The target is a sensory rhodopsin transducer from Actinomycetes.

Target sequence: MSDTALGHRTWVFSGGNIPPRSTGPEPEMTSRDELCLANTGPVTTEVQVTVLFEDRDPVGPHRLSVPGQRVRHVRVNDLIDPYPVPLGVPYGLVVRSEEPVVAQLTRLDTRDGQLATAVAAGTPVLG

Starting minibinder: HGMSAEEILEAIEDVYEAAKKLNEERPGLFSDEDMEFMEEMVEEFREAAENGGDLSELFSRSEYRNFYRQKRKNVKHLLNQ

The predicted pose of the binder on its target:
């Protein structure tokens, strides 16, 4: 039986915004957007992340990998090369991978002592 | 051991100046929003230092510590390329 990876090779997130400030203990309460990728297939997949903005040209691709039969949670604000993703700026993501994956974006916002969370499933794109 | 007030201010200023220099070499590398916050942070810490304020306490506030650490990480990475 083939161990075909589940999901899609292209995912789009139309909304993101990394809070520039935090309150509370580090790292648990550090404000962040996290890209979470699940690779259910048997082999490591390379992943390219392109960042879209309201008012400037896209940057990327930022490159990472996800081993087979694993998940990887990557803070969007840790995507530095080729350009750091700015804090406090609206952005979107285009996520492309060699193997199908499942993607979500998770946000933690602890500004001003609040504890606000959000989870968004990516929008898969066929073809 | 913790950093002295002078060391804290110097560290904040060093990150700001490095980010500014990197941004001059590669326009847009740090956003205007990031640069504005760094400037405001430097000004606030300088004022506190002049007035005998507790820079250690000010830096312990996570809104400053978290932002500083993120930008220091970015600067360190970019200077090592």
């Amino acid at each position: 039986m083939s161990d075909t990876a589940l999901g899609h090779r292209t995912w789009v997130f139309s909304g993101g915004n990394i809070p520039p400030r935090s309150t509370g203990p580090e790292p648990e309460m550090t404000s962040r957007d996290e890209l979470c990728l699940a690779n259910t297939g048997p082999v490591t997949t390379e992943v390219q992340v392109t960042v879209l903005f309201e008012d400037r040209d896209p940057v990327g691709p930022h490159r990472l990998s996800v081993p087979g039969q694993r998940v990887r949670h990557v803070r969007v604000n840790d995507l530095i090369d080729p350009y750091p993703v700015p804090l406090g700026v609206p952005y979107g993501l285009v996520v492309r991978s060699e193997e199908p994956v499942v993607a979500q974006l998770t946000r933690l916002d602890t500004r001003d002592g609040q504890l606000a969370t959000a989870v968004a499933a990516g929008t898969p794109v066929l073809g | 051991h913790g950093m002295s007030a002078e060391e804290i201010l110097e560290a904040i200023e060093d990150v700001y100046e490095a980010a500014k220099k990197l941004n001059e070499e590669r326009p847009g590398l740090f956003s205007d929003e990031d640069m504005e916050f760094m400037e405001e942070m430097v000004e606030e810490f300088r004022e506190a230092a002049e007035n005998g304020g507790d820079l250690s306490e000010l830096f312990s506030r996570s809104e400053y510590r978290n932002f500083y650490r993120q930008k220091r990480k970015n600067v360190k990475h970019l200077l090592n390329q």

Every structure and outcome described here is a computational prediction, and none comes from a binding experiment.

## Mutant 1: position 62

Changing binder Ser62 to Pro ranks worse than the starting design. In the binder's fourth helix, Ser62 hydrogen bonds to the backbone of target Ser22 and Thr23. Proline cannot donate a hydrogen bond, which may matter in this arrangement, although the mutant has no reliable pose to inspect. The start remains the working design.

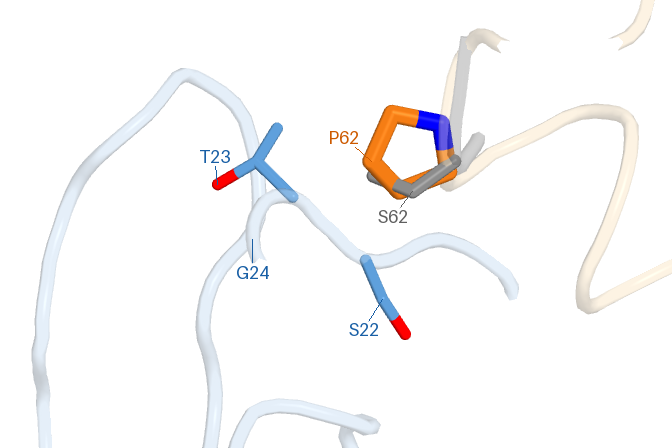
Ser62 to Pro, overlaid on the earlier pose near target Ser22, Thr23 and Gly24, with the old side chain gray, the new orange and the target blue. The close-ups each come from a single predicted structure, whose polar contacts are dashed; the text follows the consensus of the predictions, so the two can differ.

## Mutant 2: positions 63 and 66

Substituting Glu63 to Asp and Asn66 to Asp is predicted to destabilize the complex. Binder Glu63 lies against target Arg21, while Asn66 hydrogen bonds to target Ser22 and touches Thr30. The mutant's placement is uncertain. A shorter reach at 63 or a new negative charge near target Glu26 could be responsible, and both substitutions are dropped.

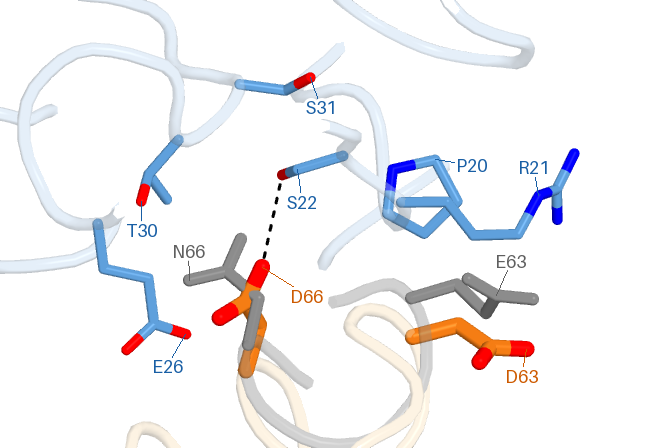
Glu63 to Asp and Asn66 to Asp near target Arg21, Ser22, Glu26 and Thr30.

## Mutant 3: positions 26 and 62

With Arg26 to Phe and Ser62 to Gly, the mutant is inferior by the score and is discarded. Arg26, in a binder loop, hydrogen bonds to the backbone of target Pro82. Neither replacement has a side chain that can hydrogen bond, but with no dependable pose, the cause is unresolved.

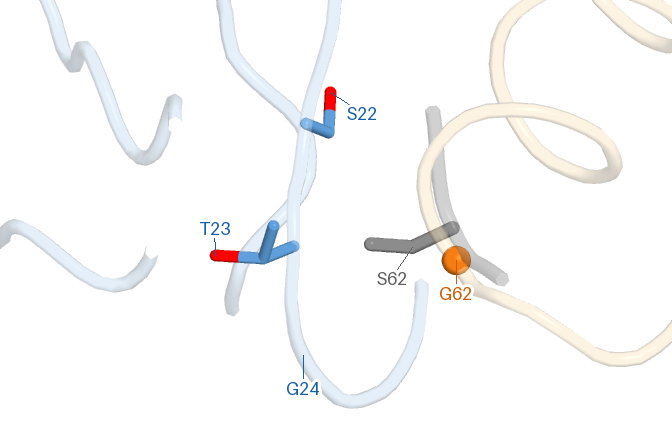
Ser62 to Gly beside target Ser22, Thr23 and Gly24.

## Mutant 4: positions 37 and 66

The pair Phe37 to Met and Asn66 to Ser ranks better and becomes the working design. In the binder's second helix, position 37 trades contact with target Arg21 for Pro20. Ser66 gives up asparagine's contacts and makes a backbone hydrogen bond with target Glu26, while binder Asp34 gains a bond to the backbone of target Leu87. The smaller side chains may let both helices settle differently, though their contributions cannot be separated.

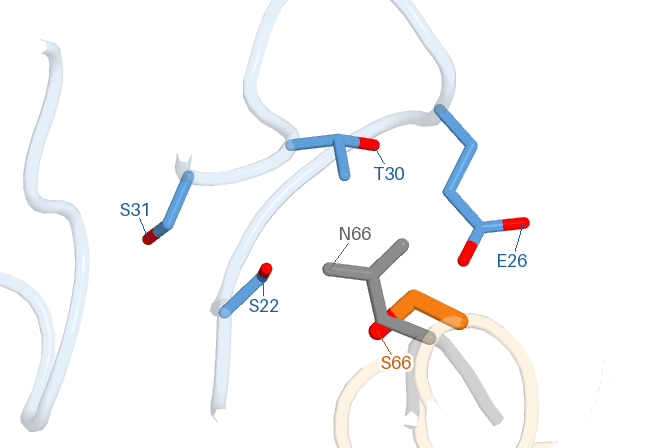
Asn66 to Ser among target Ser22, Glu26, Thr30 and Ser31.

## Mutant 5: positions 69 and 77

Combining Arg69 to Tyr with His77 to Gln ranks far worse, and is rejected. In the fourth helix, Arg69 forms a salt bridge with target Glu26, and His77 rests on target Ile80 and Asp81. No convincing complex emerges, plausibly because the charge pair, the histidine's packing or both are lost.

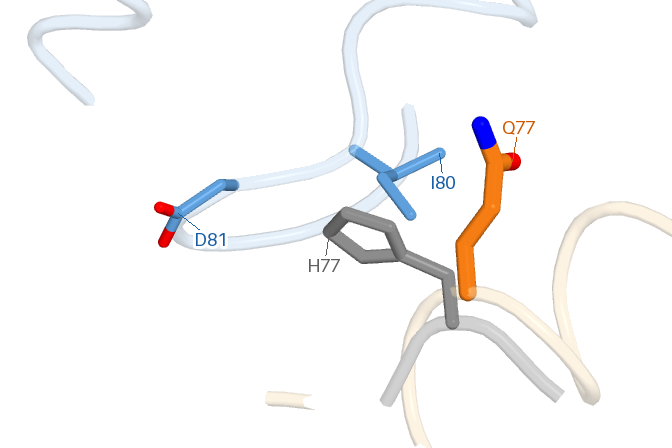
His77 to Gln beside target Ile80 and Asp81.

## Mutant 6: position 62

Ser62 to Pro, now in the design carrying Met37 and Ser66, leaves the ranking essentially unchanged and is not kept. Serine's hydrogen bond to the backbone of target Ser22 gives way to packing against Thr23. The contrast with mutant 1 shows that a substitution's effect depends on its surroundings.

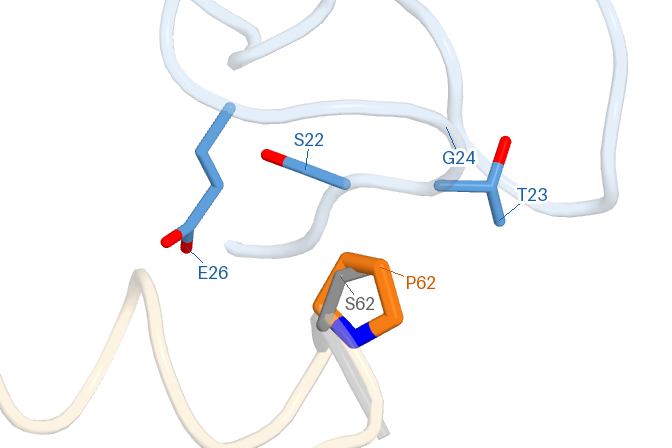
Ser62 to Pro near target Ser22, Thr23, Gly24 and Glu26.

## Mutant 7: position 73

Lys73 to Gly is about level by the score, so lysine stays. It forms a salt bridge with target Asp78 but also sits near the positive target Arg75. Glycine makes no lasting contact, and the lost attraction and relieved repulsion may cancel. Elsewhere, binder Gln70 and Asn74 lose contacts, while Met37 reaches target Leu87.

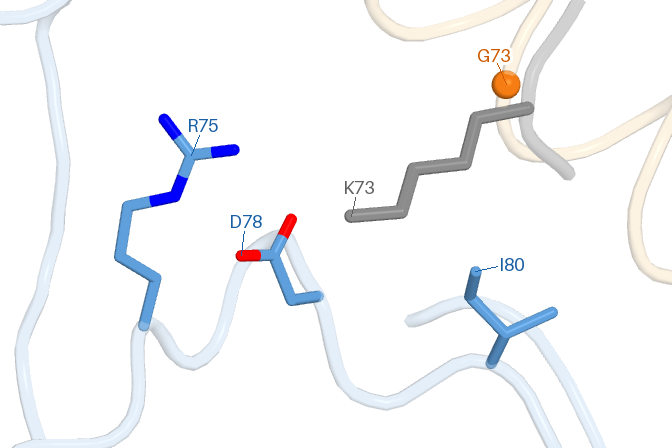
Lys73 to Gly near target Arg75, Asp78 and Ile80.

## Mutant 8: positions 30 and 69

Phe30 to Gln together with Arg69 to Gln is predicted to destabilize the complex severely. Binder Phe30 has no persistent target contact, though it may support its own loop. Neutral glutamine cannot preserve the salt bridge to target Glu26, which is a suspect shared with mutant 5. The pose is unreliable, and neither substitution is retained.

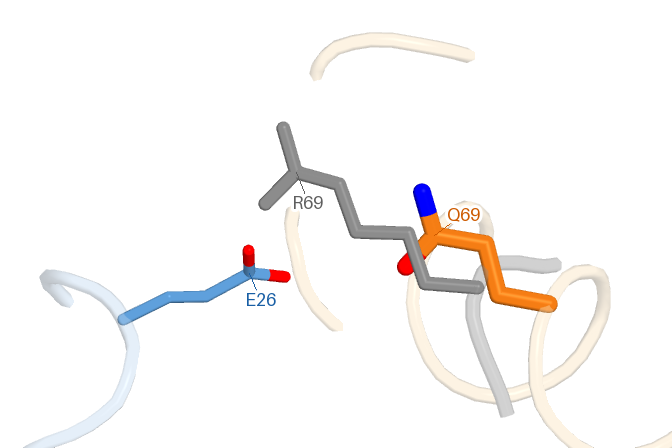
Arg69 to Gln beside target Glu26.

## Mutant 9: positions 77 and 78

The mutant bearing His77 to Asp and Leu78 to His is far inferior by the score and is set aside. Binder Leu78 covers the nonpolar target residues Ile80 and Pro84. Histidine is probably too polar there, and aspartate at 77 could repel target Asp81. Without a trustworthy pose, both explanations are tentative.

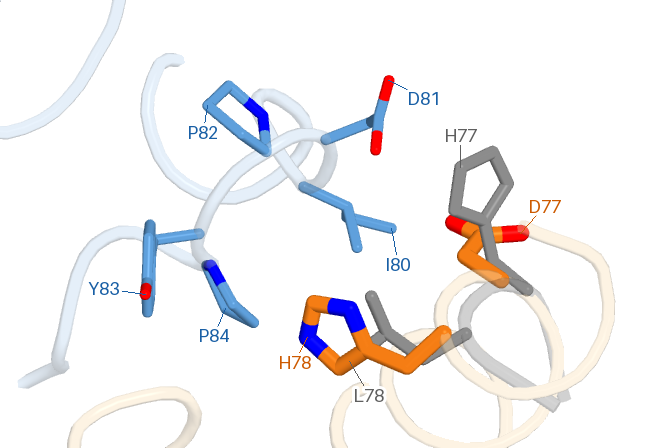
His77 to Asp and Leu78 to His, overlaid on the earlier pose along target Ile80 to Pro84.

## Mutant 10: position 29

On its own, Leu29 to Tyr ranks far worse, so leucine stays. This binder loop residue leans on target Tyr83. The mutant finds no clear placement, suggesting that a bulky, rigid ring does not fit the space leucine fills.

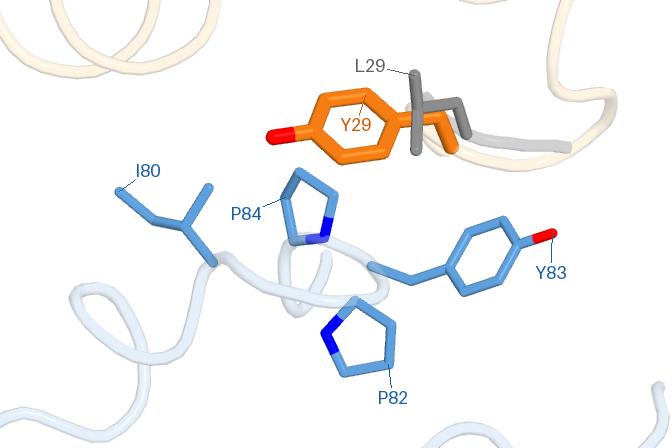
Leu29 to Tyr, overlaid on the earlier pose near target Ile80, Pro82, Tyr83 and Pro84.

## Mutant 11: position 34

Asp34 to Glu is predicted to stabilize the complex greatly, giving a new working design. Glutamate keeps the contact with target Pro86 and the hydrogen bond to the backbone of Leu87, and now packs against Leu87 too.

Its extra methylene apparently lets the neighboring binder loop reseat. Binder Gly28 gains a backbone hydrogen bond with target Arg56, Ser31 bonds to the backbone of target Leu87, and Arg26 switches from target Pro82 to Tyr83. These gains seem to outweigh the packing lost by binder Ser31 and Glu33.

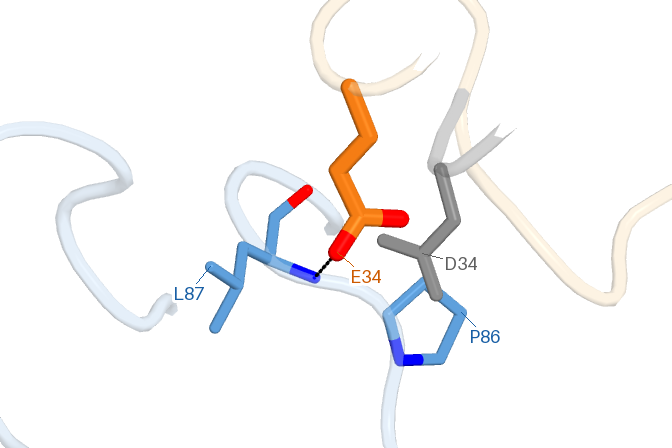
Asp34 to Glu against target Pro86 and Leu87.

## Mutant 12: positions 73 and 78

Lys73 to Phe with Leu78 to Glu ranks far worse and is abandoned. In the working design, Lys73 touches target Ile80, and Leu78 lies on target Tyr83 and Pro84. The mutant cannot be placed with confidence. A charge on that hydrophobic patch is a likely problem, though phenylalanine's bulk may also contribute.

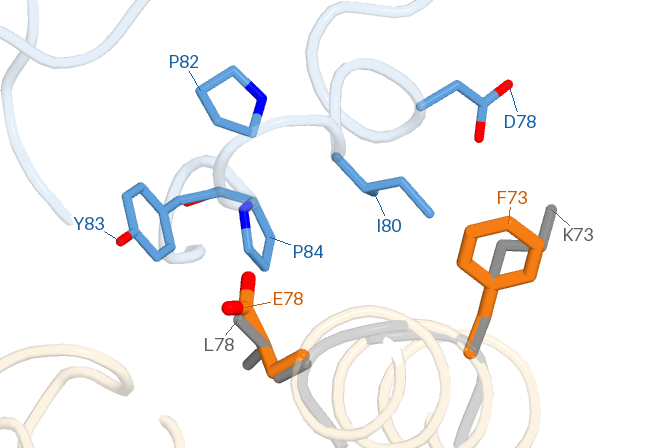
Lys73 to Phe and Leu78 to Glu, overlaid on the earlier pose near target Asp78, Ile80, Tyr83 and Pro84.

## Mutant 13: positions 29 and 78

Leu29 to Lys plus Leu78 to Ile is inferior by the score, and both leucines stay. The new side chains keep the same target partners, and Lys29 adds a backbone hydrogen bond with target Tyr83, while binder Arg26 loses its bond to that residue. These modest changes do not clearly explain the decline.

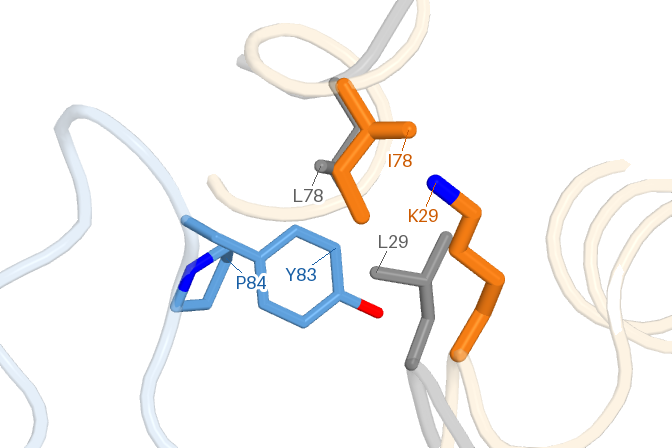
Leu29 to Lys and Leu78 to Ile at target Tyr83 and Pro84.

## Mutant 14: positions 37 and 62

Met37 to Phe with Ser62 to Pro ranks better, and both enter the working design. The restored phenylalanine touches target Pro20 and Arg21, as methionine does. Ser62, by now bonded to the backbone of target Gly24, gives way to a proline resting on Gly24 and Pro25. The rings may fit this seating more snugly, but neither substitution is tested alone here.

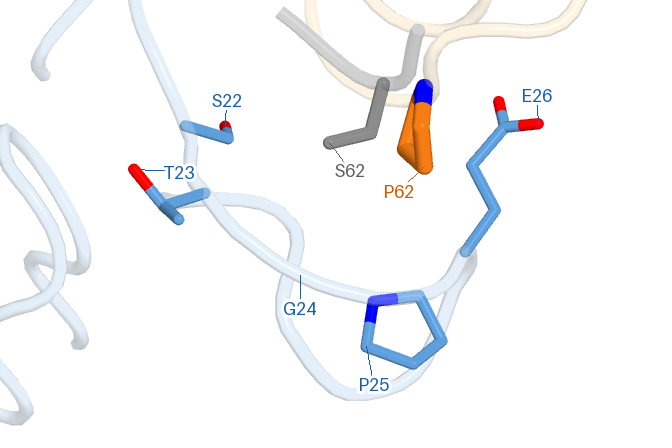
Ser62 to Pro along target Ser22 to Glu26.

## Mutant 15: positions 37 and 77

Phe37 to Ile and His77 to Phe make little difference to the ranking and are not adopted. Ile37 still contacts target Pro20 and Arg21. Phe77 loses histidine's hydrogen bonds to the backbone of target Ile80 and Pro82, but extends its packing to Pro82 and Pro84, perhaps an even trade.

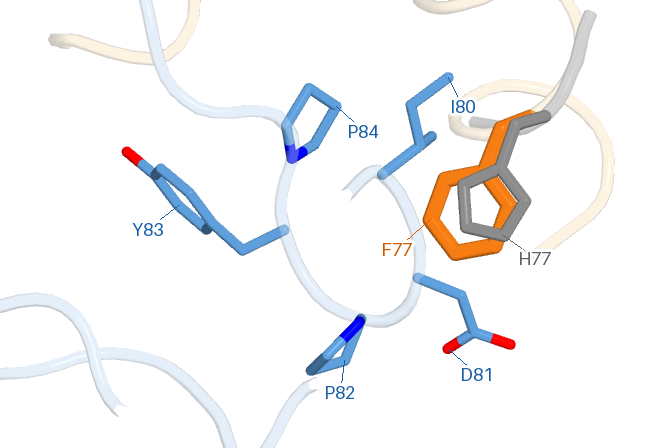
His77 to Phe over target Ile80 to Pro84.

## Mutant 16: positions 34 and 37

Glu34 to Asp with Phe37 to Ile is far inferior by the score and is rejected. The binder shifts. Asp34 keeps its hydrogen bond to target Leu87 but loses the packing, Ile37 leaves target Arg21, and binder Gly28 and Ser31 lose their hydrogen bonds. This largely reverses mutant 11, pointing to the shorter acid, although isoleucine may share responsibility.

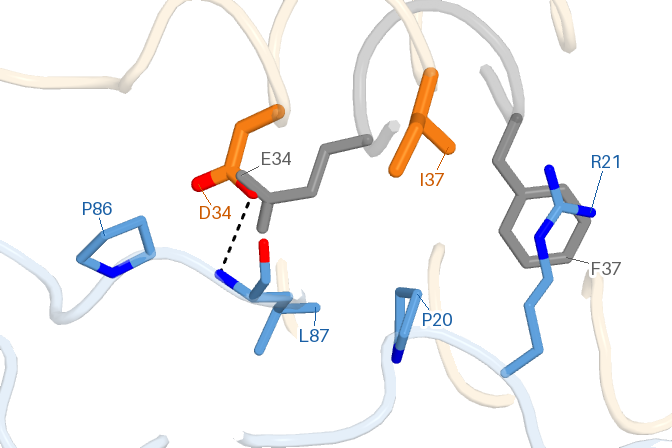
Glu34 to Asp and Phe37 to Ile near target Pro20, Arg21, Pro86 and Leu87.

## Mutant 17: positions 40 and 67

Glu40 to Asp alongside Phe67 to Tyr is predicted to destabilize the complex, and the working design stands. Asp40 preserves the salt bridge with target Arg21. Binder Phe67 contacts target Pro20 and Leu87, whereas tyrosine keeps only Pro20. Its hydroxyl may suit this nonpolar site poorly, but the shorter acid could also matter.

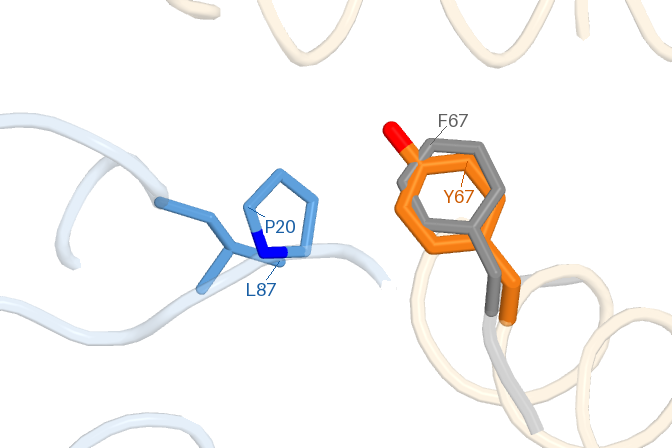
Phe67 to Tyr near target Pro20 and Leu87.

## The resulting design

Mutant 14 is the best overall. It ranks far better than the start, has a confidently predicted interface, and carries Asp34 to Glu, Ser62 to Pro and Asn66 to Ser.

Final sequence: HGMSAEEILEAIEDVYEAAKKLNEERPGLFSDEEMEFMEEMVEEFREAAENGGDLSELFSRPEYRSFYRQKRKNVKHLLNQ

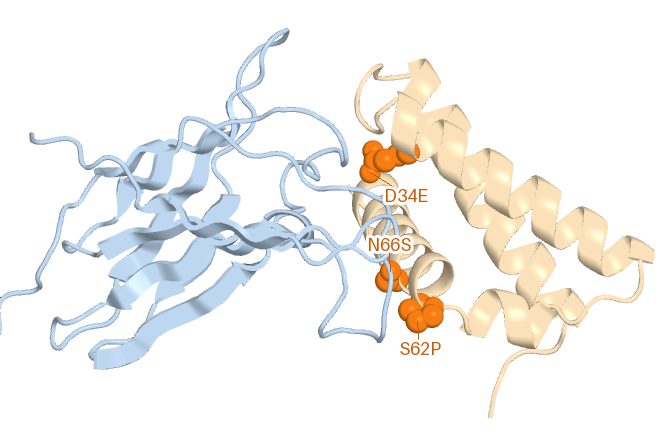
The final complex, with the target pale blue, the binder pale orange and side chains differing from the start as orange spheres.

## What the target wants

The predictions favor a binder that engages two mostly loop segments of the target, Pro20 to Glu26 and Ile80 to Leu87. The clearest preference is glutamate at binder position 34, long enough to pack against target Leu87 while bonding to its backbone.

The target's nonpolar patches appear best served by binder Leu29 and Leu78 around Tyr83 and Pro84, Phe67 on Pro20 and Leu87, and a hydrophobic residue at 37. Binder Arg65 and Arg69 pair with target Glu26, and Glu40 with target Arg21. Serine suits binder position 66, and proline suits 62 only in some settings. Position 73 tolerates glycine, and phenylalanine appears acceptable at 77.

The predictions argue against aspartate at 34 and tyrosine at 29. On the weaker evidence of paired substitutions, they also disfavor removing the charge at 69, adding acid at 66 or 77, and placing polar side chains at 67 or 78.